Researcher: The target is a DNA-binding protein from Rhodobacterales: MTAAATNLYLSVDQVALRYNVSKDSIWRWKRKGDFPAPVKLGGTTTRWRLADIEQWEVELACGFVASLSFEPDALMGR

The starting nanobody, numbered sequentially along its chain, is: QVQLVETGGGSVQAGDSLTLSCAASERIAGLIVMGWYRQVPGKEREPVAALLWTGRPVNYADSVEGRFTISRDNAKNTMYLRMSSLKPEDTAVYYCAADVIDDDGRYYIYWGQGTQVTVSS

Computed backbone of the complex, before any changes:
């Protein structure tokens, strides 16, 4: 018996908890275009597929490591 | 606001092991990735290892694969780099970094101040 990958679906509350941010932040991230798009379950319920979230995280991590944009001194806003 | 503090650096001999720690002052909002970087004086900083906020490793530099292990203790907001089979070419200042997304969707990188690792032959 093959263990089938069951796609987990996260509510906006669960996504916000995942990153320790507000729900409003999750909607802003989606609006800006880089965060994964949600799906509709049963045609009415908005959720994020965990697999899409995890893929997005991996892609950011790979870009983060491969990019030479990391700097030892980040003079964040002054 | 968030401060990253590296500890565990020092002087060792080739073949020895050393574990670096990077403690965050608090649970980091918007945390996506943490990683270790190193810099030899006169050279550009290079990535060493990175993991997702969940603690899942996502990359190792070819020069350290099989010798270094990155990990995170979620309960302590602390990331580790276990370095084994150290070589003189591993001598560098090691920095931890955290890549975060703020409320407005902007990407920020928090850096620690670095910890020296010196490996003598």
């Amino acid at each position: 018996m093959t263990a089938a990958a069951t796609n987990l679906y996260l509510s906006v509350d669960q996504v916000a908890l995942r990153y320790n941010v507000s729900k409003d932040s999750i909607w802003r991230w989606k609006r800006k275009g880089d965060f994964p798009a949600p799906v509709k379950l049963g045609g009415t319920t908005t959720r994020w597929r965990l697999a899409d979230i995890e893929q997005w995280e991996v892609e950011l991590a790979c870009g983060f490591v491969a990019s030479l944009s990391f700097e030892p001194d980040a003079l964040m806003g002054r | 606001q968030v401060q990253l503090v590296e500890t565990g650096g020092g002087s060792v001999q080739a073949g020895d092991s050393l574990t670096l720690s990077c403690a965050a002052s608090e649970r980091i909002a918007g945390l996506i990735v943490m990683g270790w970087y190193r810099q030899v004086p006169g050279k550009e900083r290079e990535p060493v290892a990175a993991l997702l906020w969940t603690g899942r490793p996502v990359n190792y530099a070819d020069s350290v694969e099989g010798r270094f292990t990155i990990s995170r203790d979620n309960a302590k907001n602390t990331m580790y780099l276990r370095m084994s089979s150290l070589k003189p070419e591993d001598t560098a200042v090691y920095y931890c970094a955290a890549d975060v997304i703020d409320d407005d969707g902007r990407y920020y990188i928090y850096w620690g101040q670095g910890t020296q690792v010196t490996v003598s032959s």

Every structure and every verdict on binding here comes from prediction, not measurement.

What does Asp102Leu, in the binder's CDR3 loop, do in the first trial?

Modeller: The calculation favors it, and Leu102 enters the baseline. Both residues hydrogen-bond to the target's Trp29 through their backbone, so the new side chain adds no direct contact. Elsewhere, binder Asp103 gains a salt bridge to target Arg28, while binder Trp53 loses contact with target Tyr19. Removing a charge from a run of aspartates may help the loop settle, though that is an inference.

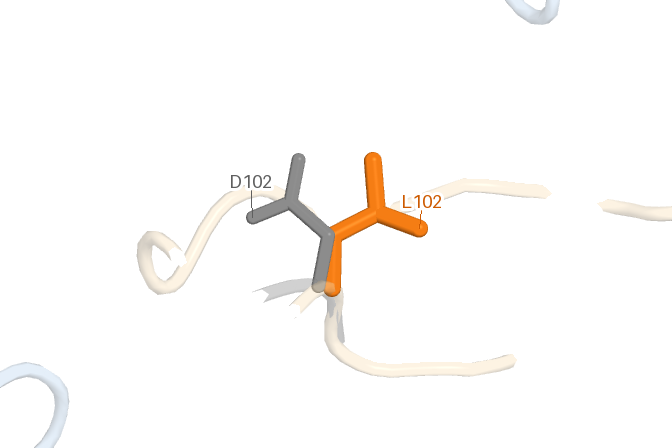
Asp102Leu has no target residue near enough to draw; close-ups show the old side chain in gray, the new one in orange and target residues in blue. Each close-up shows one of several predicted models, with close polar atoms joined by dashes; only those that persist from model to model count as bonds in the text.

Researcher: How does Arg27Lys in CDR1 compare with that baseline?

Modeller: The calculation has no real preference, so Arg27 stays. Either side chain rests against the target's Asn20. Both are long, flexible and positively charged, and this contact apparently has no special need for arginine's guanidinium group.

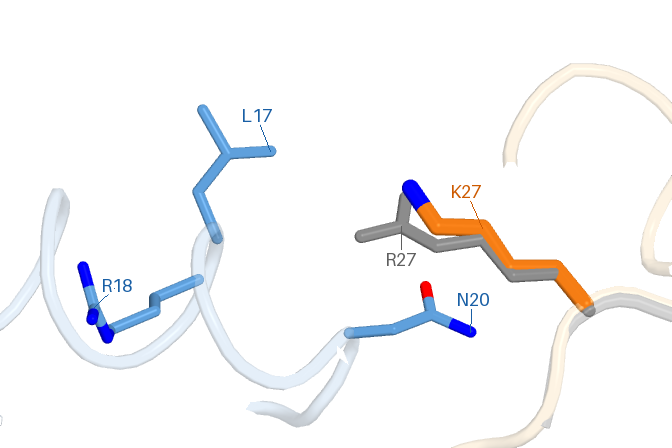
Arg27Lys is shown with target residues Leu17, Arg18 and Asn20.

Researcher: What about Tyr108Asn in CDR3?

Modeller: It comes out about level, and the baseline keeps Tyr108. Neither the aromatic ring nor the smaller amide is in consistent contact with the target, which may explain the tolerance. The salt bridge between binder Asp103 and target Arg28 disappears without evident cost, a reason to doubt that it explains the first trial.

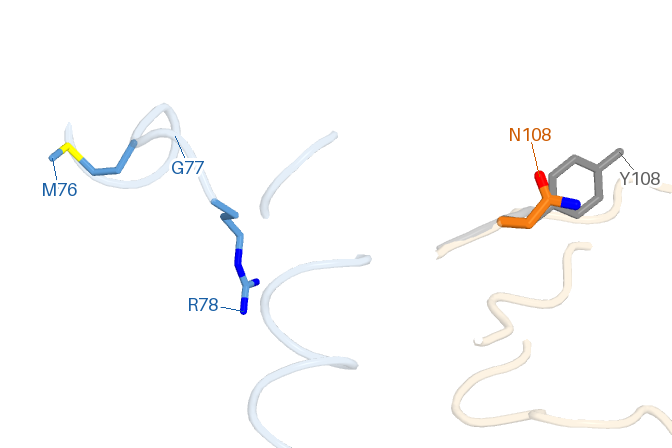
Tyr108Asn is shown with target residues Met76, Gly77 and Arg78.

Researcher: In the same loop, what happens with Gly105Gln?

Modeller: That change is disfavored by the calculation and is dropped. Glycine only grazes the target's Trp29 and Lys32, whereas glutamine lies against both, and binder Asp103 gains a backbone hydrogen bond to Trp29. The added contacts do not explain the decline. Glycine can adopt backbone angles that strain other residues, so the loop may need that freedom here.

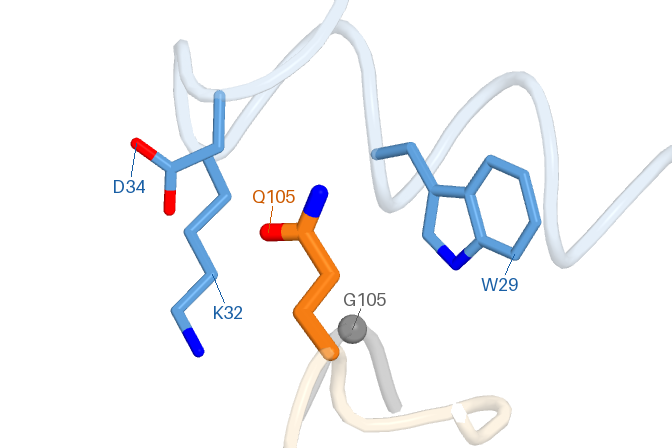
Gly105Gln appears alongside the target's Trp29, Lys32 and Asp34.

Researcher: How does Ala29Ser in CDR1 fare?

Modeller: It is favored, so Ser29 joins Leu102 in the baseline. Alanine makes only glancing contact with the target's Tyr19, Asn20 and Val21. Serine hydrogen-bonds to both the backbone and the side chain of Asn20, which lies in a target loop. The likely benefit is that a hydroxyl finds polar partners that a methyl group cannot use, while adding very little bulk.

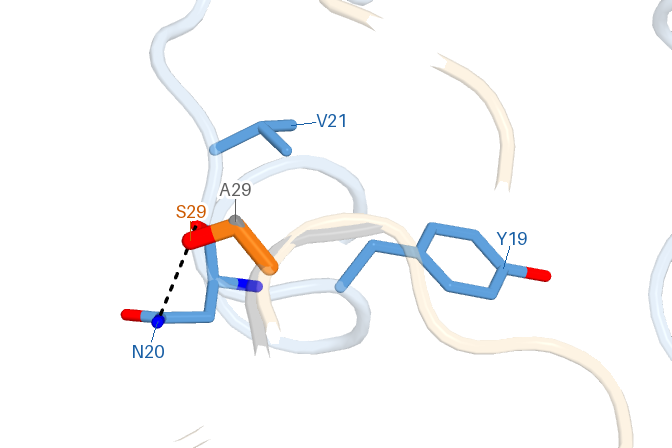
Ala29Ser is shown with target residues Tyr19, Asn20 and Val21.

Researcher: And Ile32Phe, further along CDR1?

Modeller: The calculation strongly disfavors it, and Ile32 stays. Isoleucine nestles against Tyr19, Trp56 and Leu60, a largely hydrophobic patch formed by the target's helices. Phenylalanine retains only the Leu60 contact. Both side chains are nonpolar, so shape is the probable problem: a broad, rigid ring seems unable to sit where the compact, branched chain does.

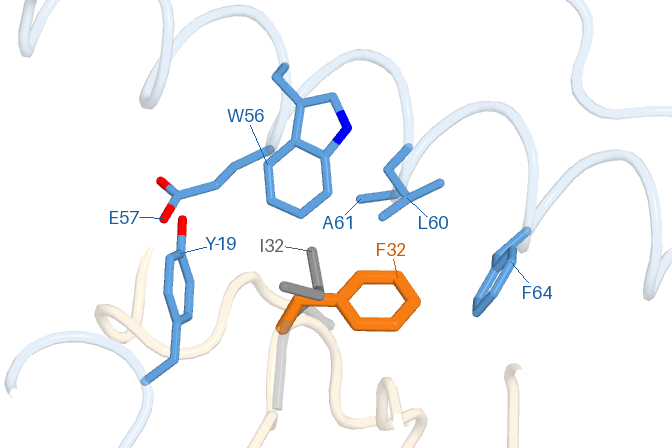
Ile32Phe appears with the target's Tyr19, Trp56, Glu57, Leu60, Ala61 and Phe64.

Researcher: What comes of Asp103Ser in CDR3?

Modeller: It is neither favored nor disfavored, so Asp103 remains. Aspartate hydrogen-bonds to the target's Ser25 and uses its backbone to bond with Arg28. Serine keeps the backbone bond but loses the link to Ser25, and binder Val58 loses contact with target Ala61. This suggests that the aspartate side chain is dispensable.

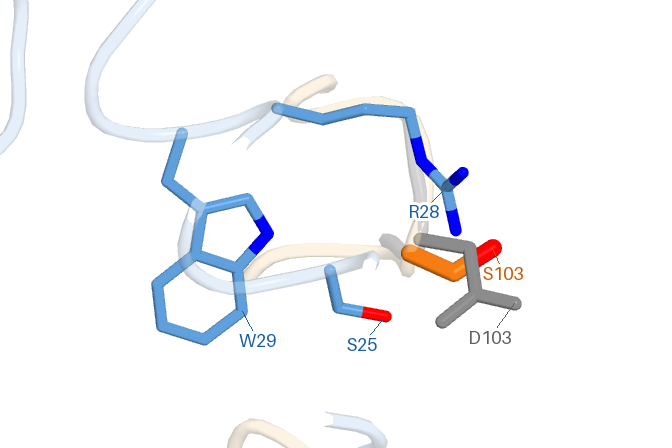
Asp103Ser is shown with target residues Ser25, Arg28 and Trp29.

Researcher: What is the result for Gly30Ile in CDR1?

Modeller: It is heavily disfavored, and the baseline keeps glycine. Gly30 forms a hydrogen bond from its own backbone to that of the target's Tyr19. With isoleucine, the binder cannot be placed reliably, so there are no new contacts to interpret. Such a close approach of the main chains plausibly leaves no room for a branched side chain, or requires a conformation that suits glycine.

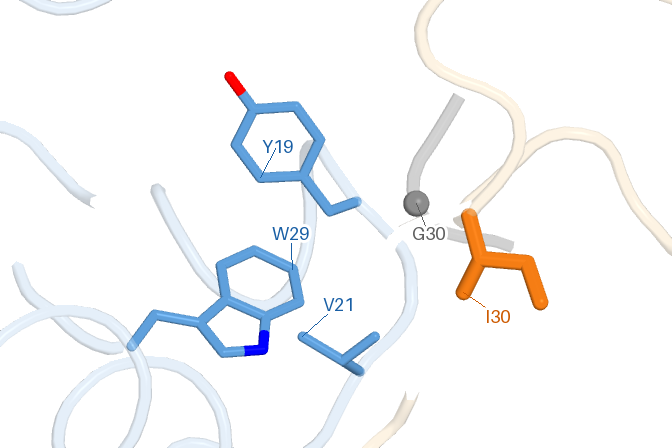
Gly30Ile appears alongside the target's Tyr19, Val21 and Trp29.

Researcher: How does the design respond to Ile101Pro in CDR3?

Modeller: The calculation disfavors it, so Ile101 is retained. Proline still touches the target's Trp29 and Trp56, as isoleucine does, but its neighbors lose hydrogen bonds: binder Leu102 to target Trp29, and binder Asp103 to target Ser25 and Arg28. Asp103 now simply leans on Arg28, while binder Tyr107 gains a hydrogen bond to target Asp34 and contact with Arg78. Proline's ring restricts the backbone and probably reshapes the loop at a cost those gains do not repay.

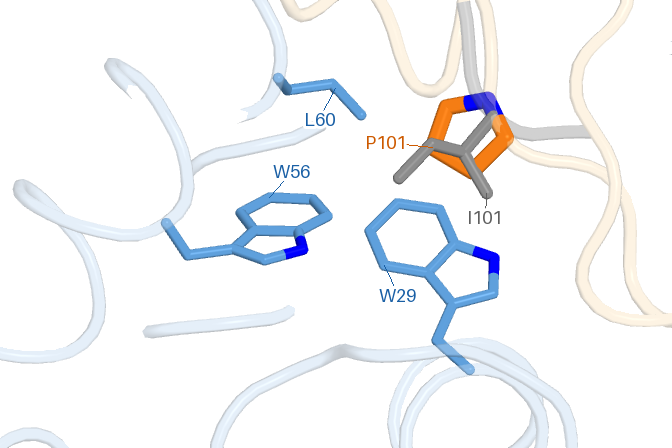
Ile101Pro is shown with target residues Trp29, Trp56 and Leu60.

Researcher: Back in CDR1, what does Ile32Tyr do?

Modeller: It is disfavored by a wide margin and is discarded. Isoleucine's fit against the target's Tyr19, Trp56 and Leu60 gives way to a complex too uncertain to describe. Together with the phenylalanine trial, this suggests that the site accommodates an aromatic ring poorly, with or without a hydroxyl.

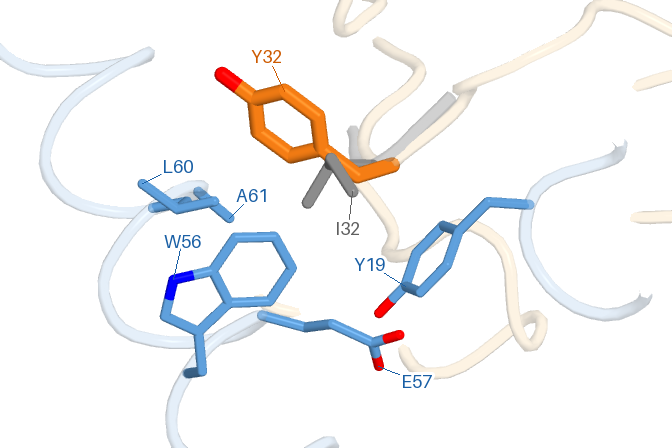
Ile32Tyr appears with the target's Tyr19, Trp56, Glu57, Leu60 and Ala61.

Researcher: What about Asp99Leu, near the start of CDR3?

Modeller: This change is favored by the calculation, and the baseline now carries Ser29, Leu99 and Leu102. Both aspartate and leucine sit against Phe64 on a target helix, and the contact between binder Val58 and target Ala61 is lost. The gain therefore seems to lie in chemistry. A carboxylate is costly to shield from water beside an aromatic ring, whereas leucine offers that ring a nonpolar surface.

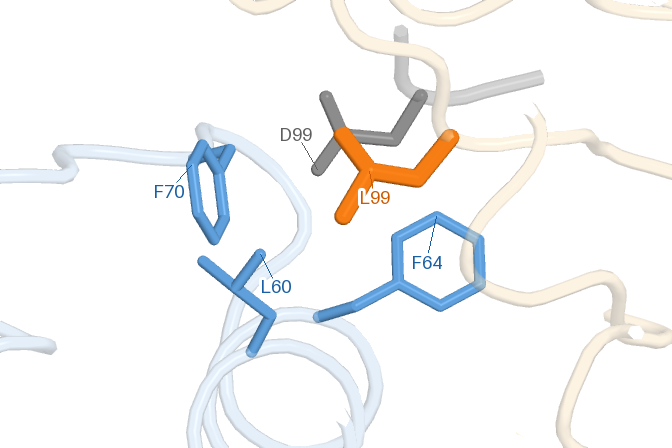
Asp99Leu is shown with target residues Leu60, Phe64 and Phe70.

Researcher: On that baseline, how does Asp103Thr fare?

Modeller: The outcome is essentially unchanged, and Asp103 stays. Threonine gives up the hydrogen bond to the target's Ser25, keeps the backbone bond to Arg28 and adds one to Trp29. Binder Ser29 and Ile109 gain packing with target Asn20 and Phe70, respectively, while binder Tyr37 parts from target Leu68. As with serine, the backbone seems to matter more here than the side chain.

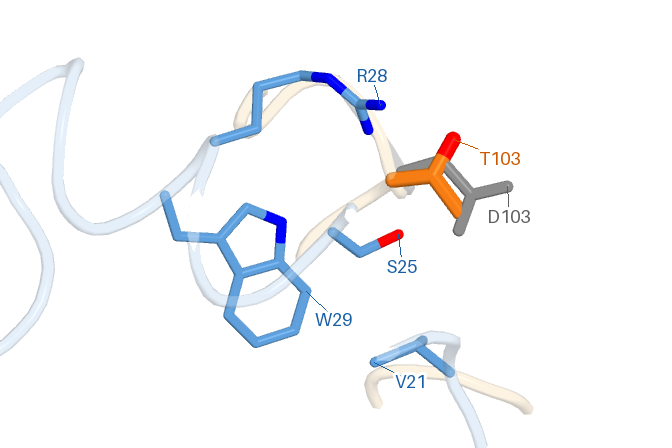
Asp103Thr appears alongside the target's Val21, Ser25, Arg28 and Trp29.

Researcher: What happens with Leu99Phe?

Modeller: The calculation favors neither over the other, so Leu99 is kept. Phenylalanine preserves the contact with the target's Phe64 and also reaches Leu60, while binder Ile109 picks up target Phe70. The extra contact brings no clear predicted benefit. Binder position 99 appears to reward nonpolar character while allowing more variety in shape than position 32.

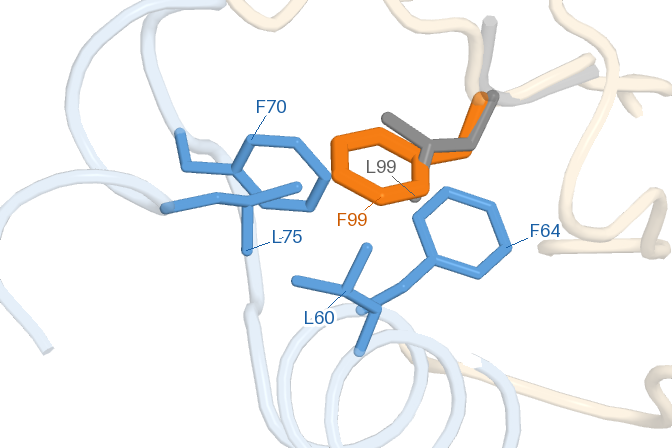
Leu99Phe is shown with target residues Leu60, Phe64, Phe70 and Leu75.

Researcher: And Leu102Val, in the same loop?

Modeller: It is roughly a tie, leaving Leu102 in place. Valine makes the same backbone hydrogen bond to the target's Trp29. That fits the idea that the earlier gain at this position comes from replacing aspartate with something uncharged and nonpolar, with leucine's exact shape mattering little.

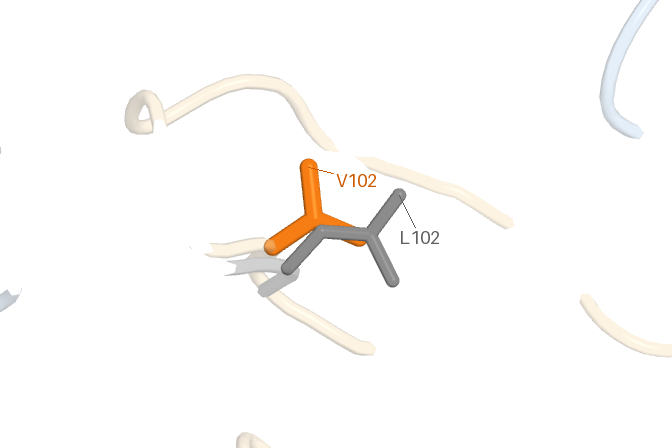
Leu102Val is shown with no target residue close enough to draw.

Researcher: What does Met34Glu in CDR1 do?

Modeller: The calculation is indifferent to it, and Met34 remains. Both residues only brush the target's Phe64, so the interface has little to gain or lose. This position commonly points into a nanobody's core, however, and a level binding prediction does not show that the fold would tolerate a charge there.

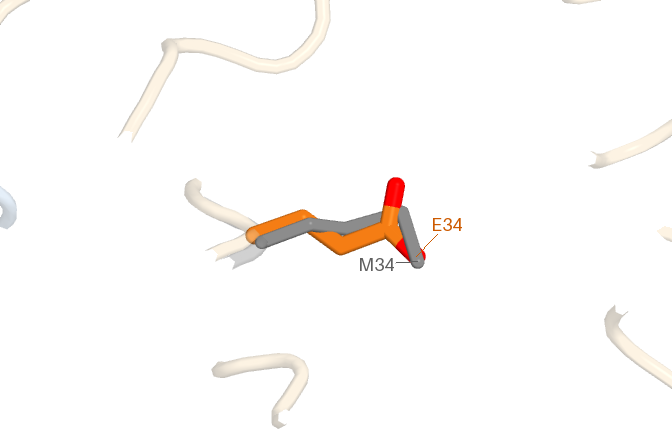
Met34Glu appears alone, as no target residue lies within drawing range.

Researcher: How does Asp103Ser fare now that the baseline includes Leu99?

Modeller: Again it makes no appreciable difference, and it is not carried forward. Serine loses the hydrogen bond to the target's Ser25, while its backbone bonds to Arg28 and now Trp29 too. Binder Ser29 also gains packing against target Asn20. Position 103 thus tolerates a small, neutral side chain in both backgrounds.

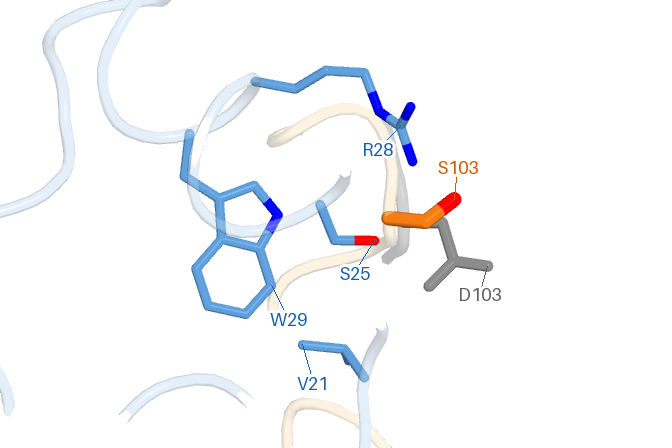
Asp103Ser is shown with target residues Val21, Ser25, Arg28 and Trp29.

Researcher: What about Asn59Ala in CDR2?

Modeller: It is neither favored nor disfavored by the calculation, so Asn59 stays. Asparagine rests against the target's Val65, which the shorter alanine scarcely reaches. A polar amide beside a nonpolar valine probably contributes little to begin with.

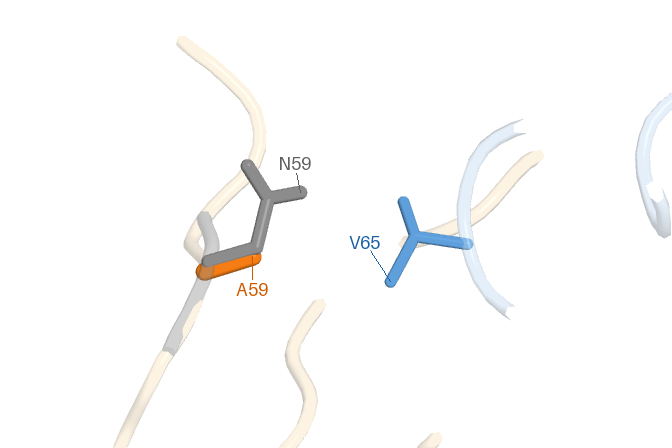
Asn59Ala appears beside the target's Val65.

Researcher: Which design is best overall?

Modeller: It is the one combining Ala29Ser, Asp99Leu and Asp102Leu. The calculation strongly favors it over the starting nanobody, although confidence in its predicted interface is moderate. Its sequence is: QVQLVETGGGSVQAGDSLTLSCAASERISGLIVMGWYRQVPGKEREPVAALLWTGRPVNYADSVEGRFTISRDNAKNTMYLRMSSLKPEDTAVYYCAALVILDDGRYYIYWGQGTQVTVSS

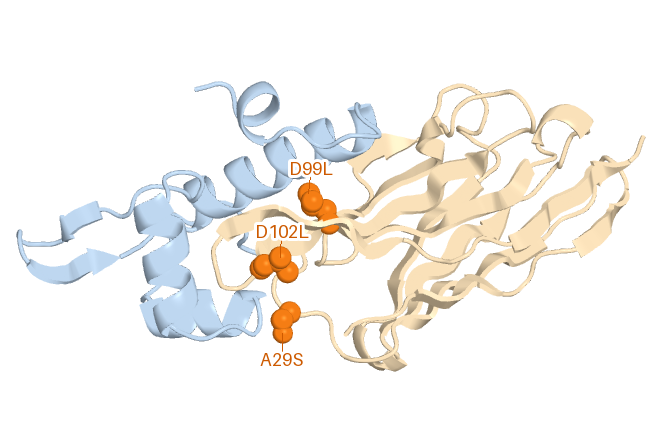
The final complex is shown with the target in pale blue, the binder in pale orange and the side chains that differ from the start as orange spheres.

Researcher: So what does this target want from a binder?

Modeller: The predictions favor well-fitted nonpolar side chains against the target's helical surface around Trp56, Leu60 and Phe64. That means isoleucine at binder position 32 and a hydrophobic residue, leucine or phenylalanine, at 99. Binder Val33, Tyr37, Tyr107 and Ile109 also cover this surface, and Trp53 hydrogen-bonds to target Glu57, though no trial tests them.

Around the target's Tyr19 and Asn20, the predictions favor small binder residues that form hydrogen bonds: serine at 29 and glycine at 30. Near target Arg28 and Trp29, they favor a CDR3 that keeps its backbone hydrogen bonds, with isoleucine at 101, leucine or valine at 102 and glycine at 105. Aspartate, serine and threonine serve about equally at 103, and the changes tried at 27, 34, 59 and 108 make little difference.

The calculation argues most strongly against aromatic rings at binder position 32 and bulk at 30, and also against proline at 101, glutamine at 105 and aspartate at 99 or 102. Extra contacts alone do not reliably improve predicted binding; the favored designs match the target's local chemistry and appear to preserve the shape of the binder's loops.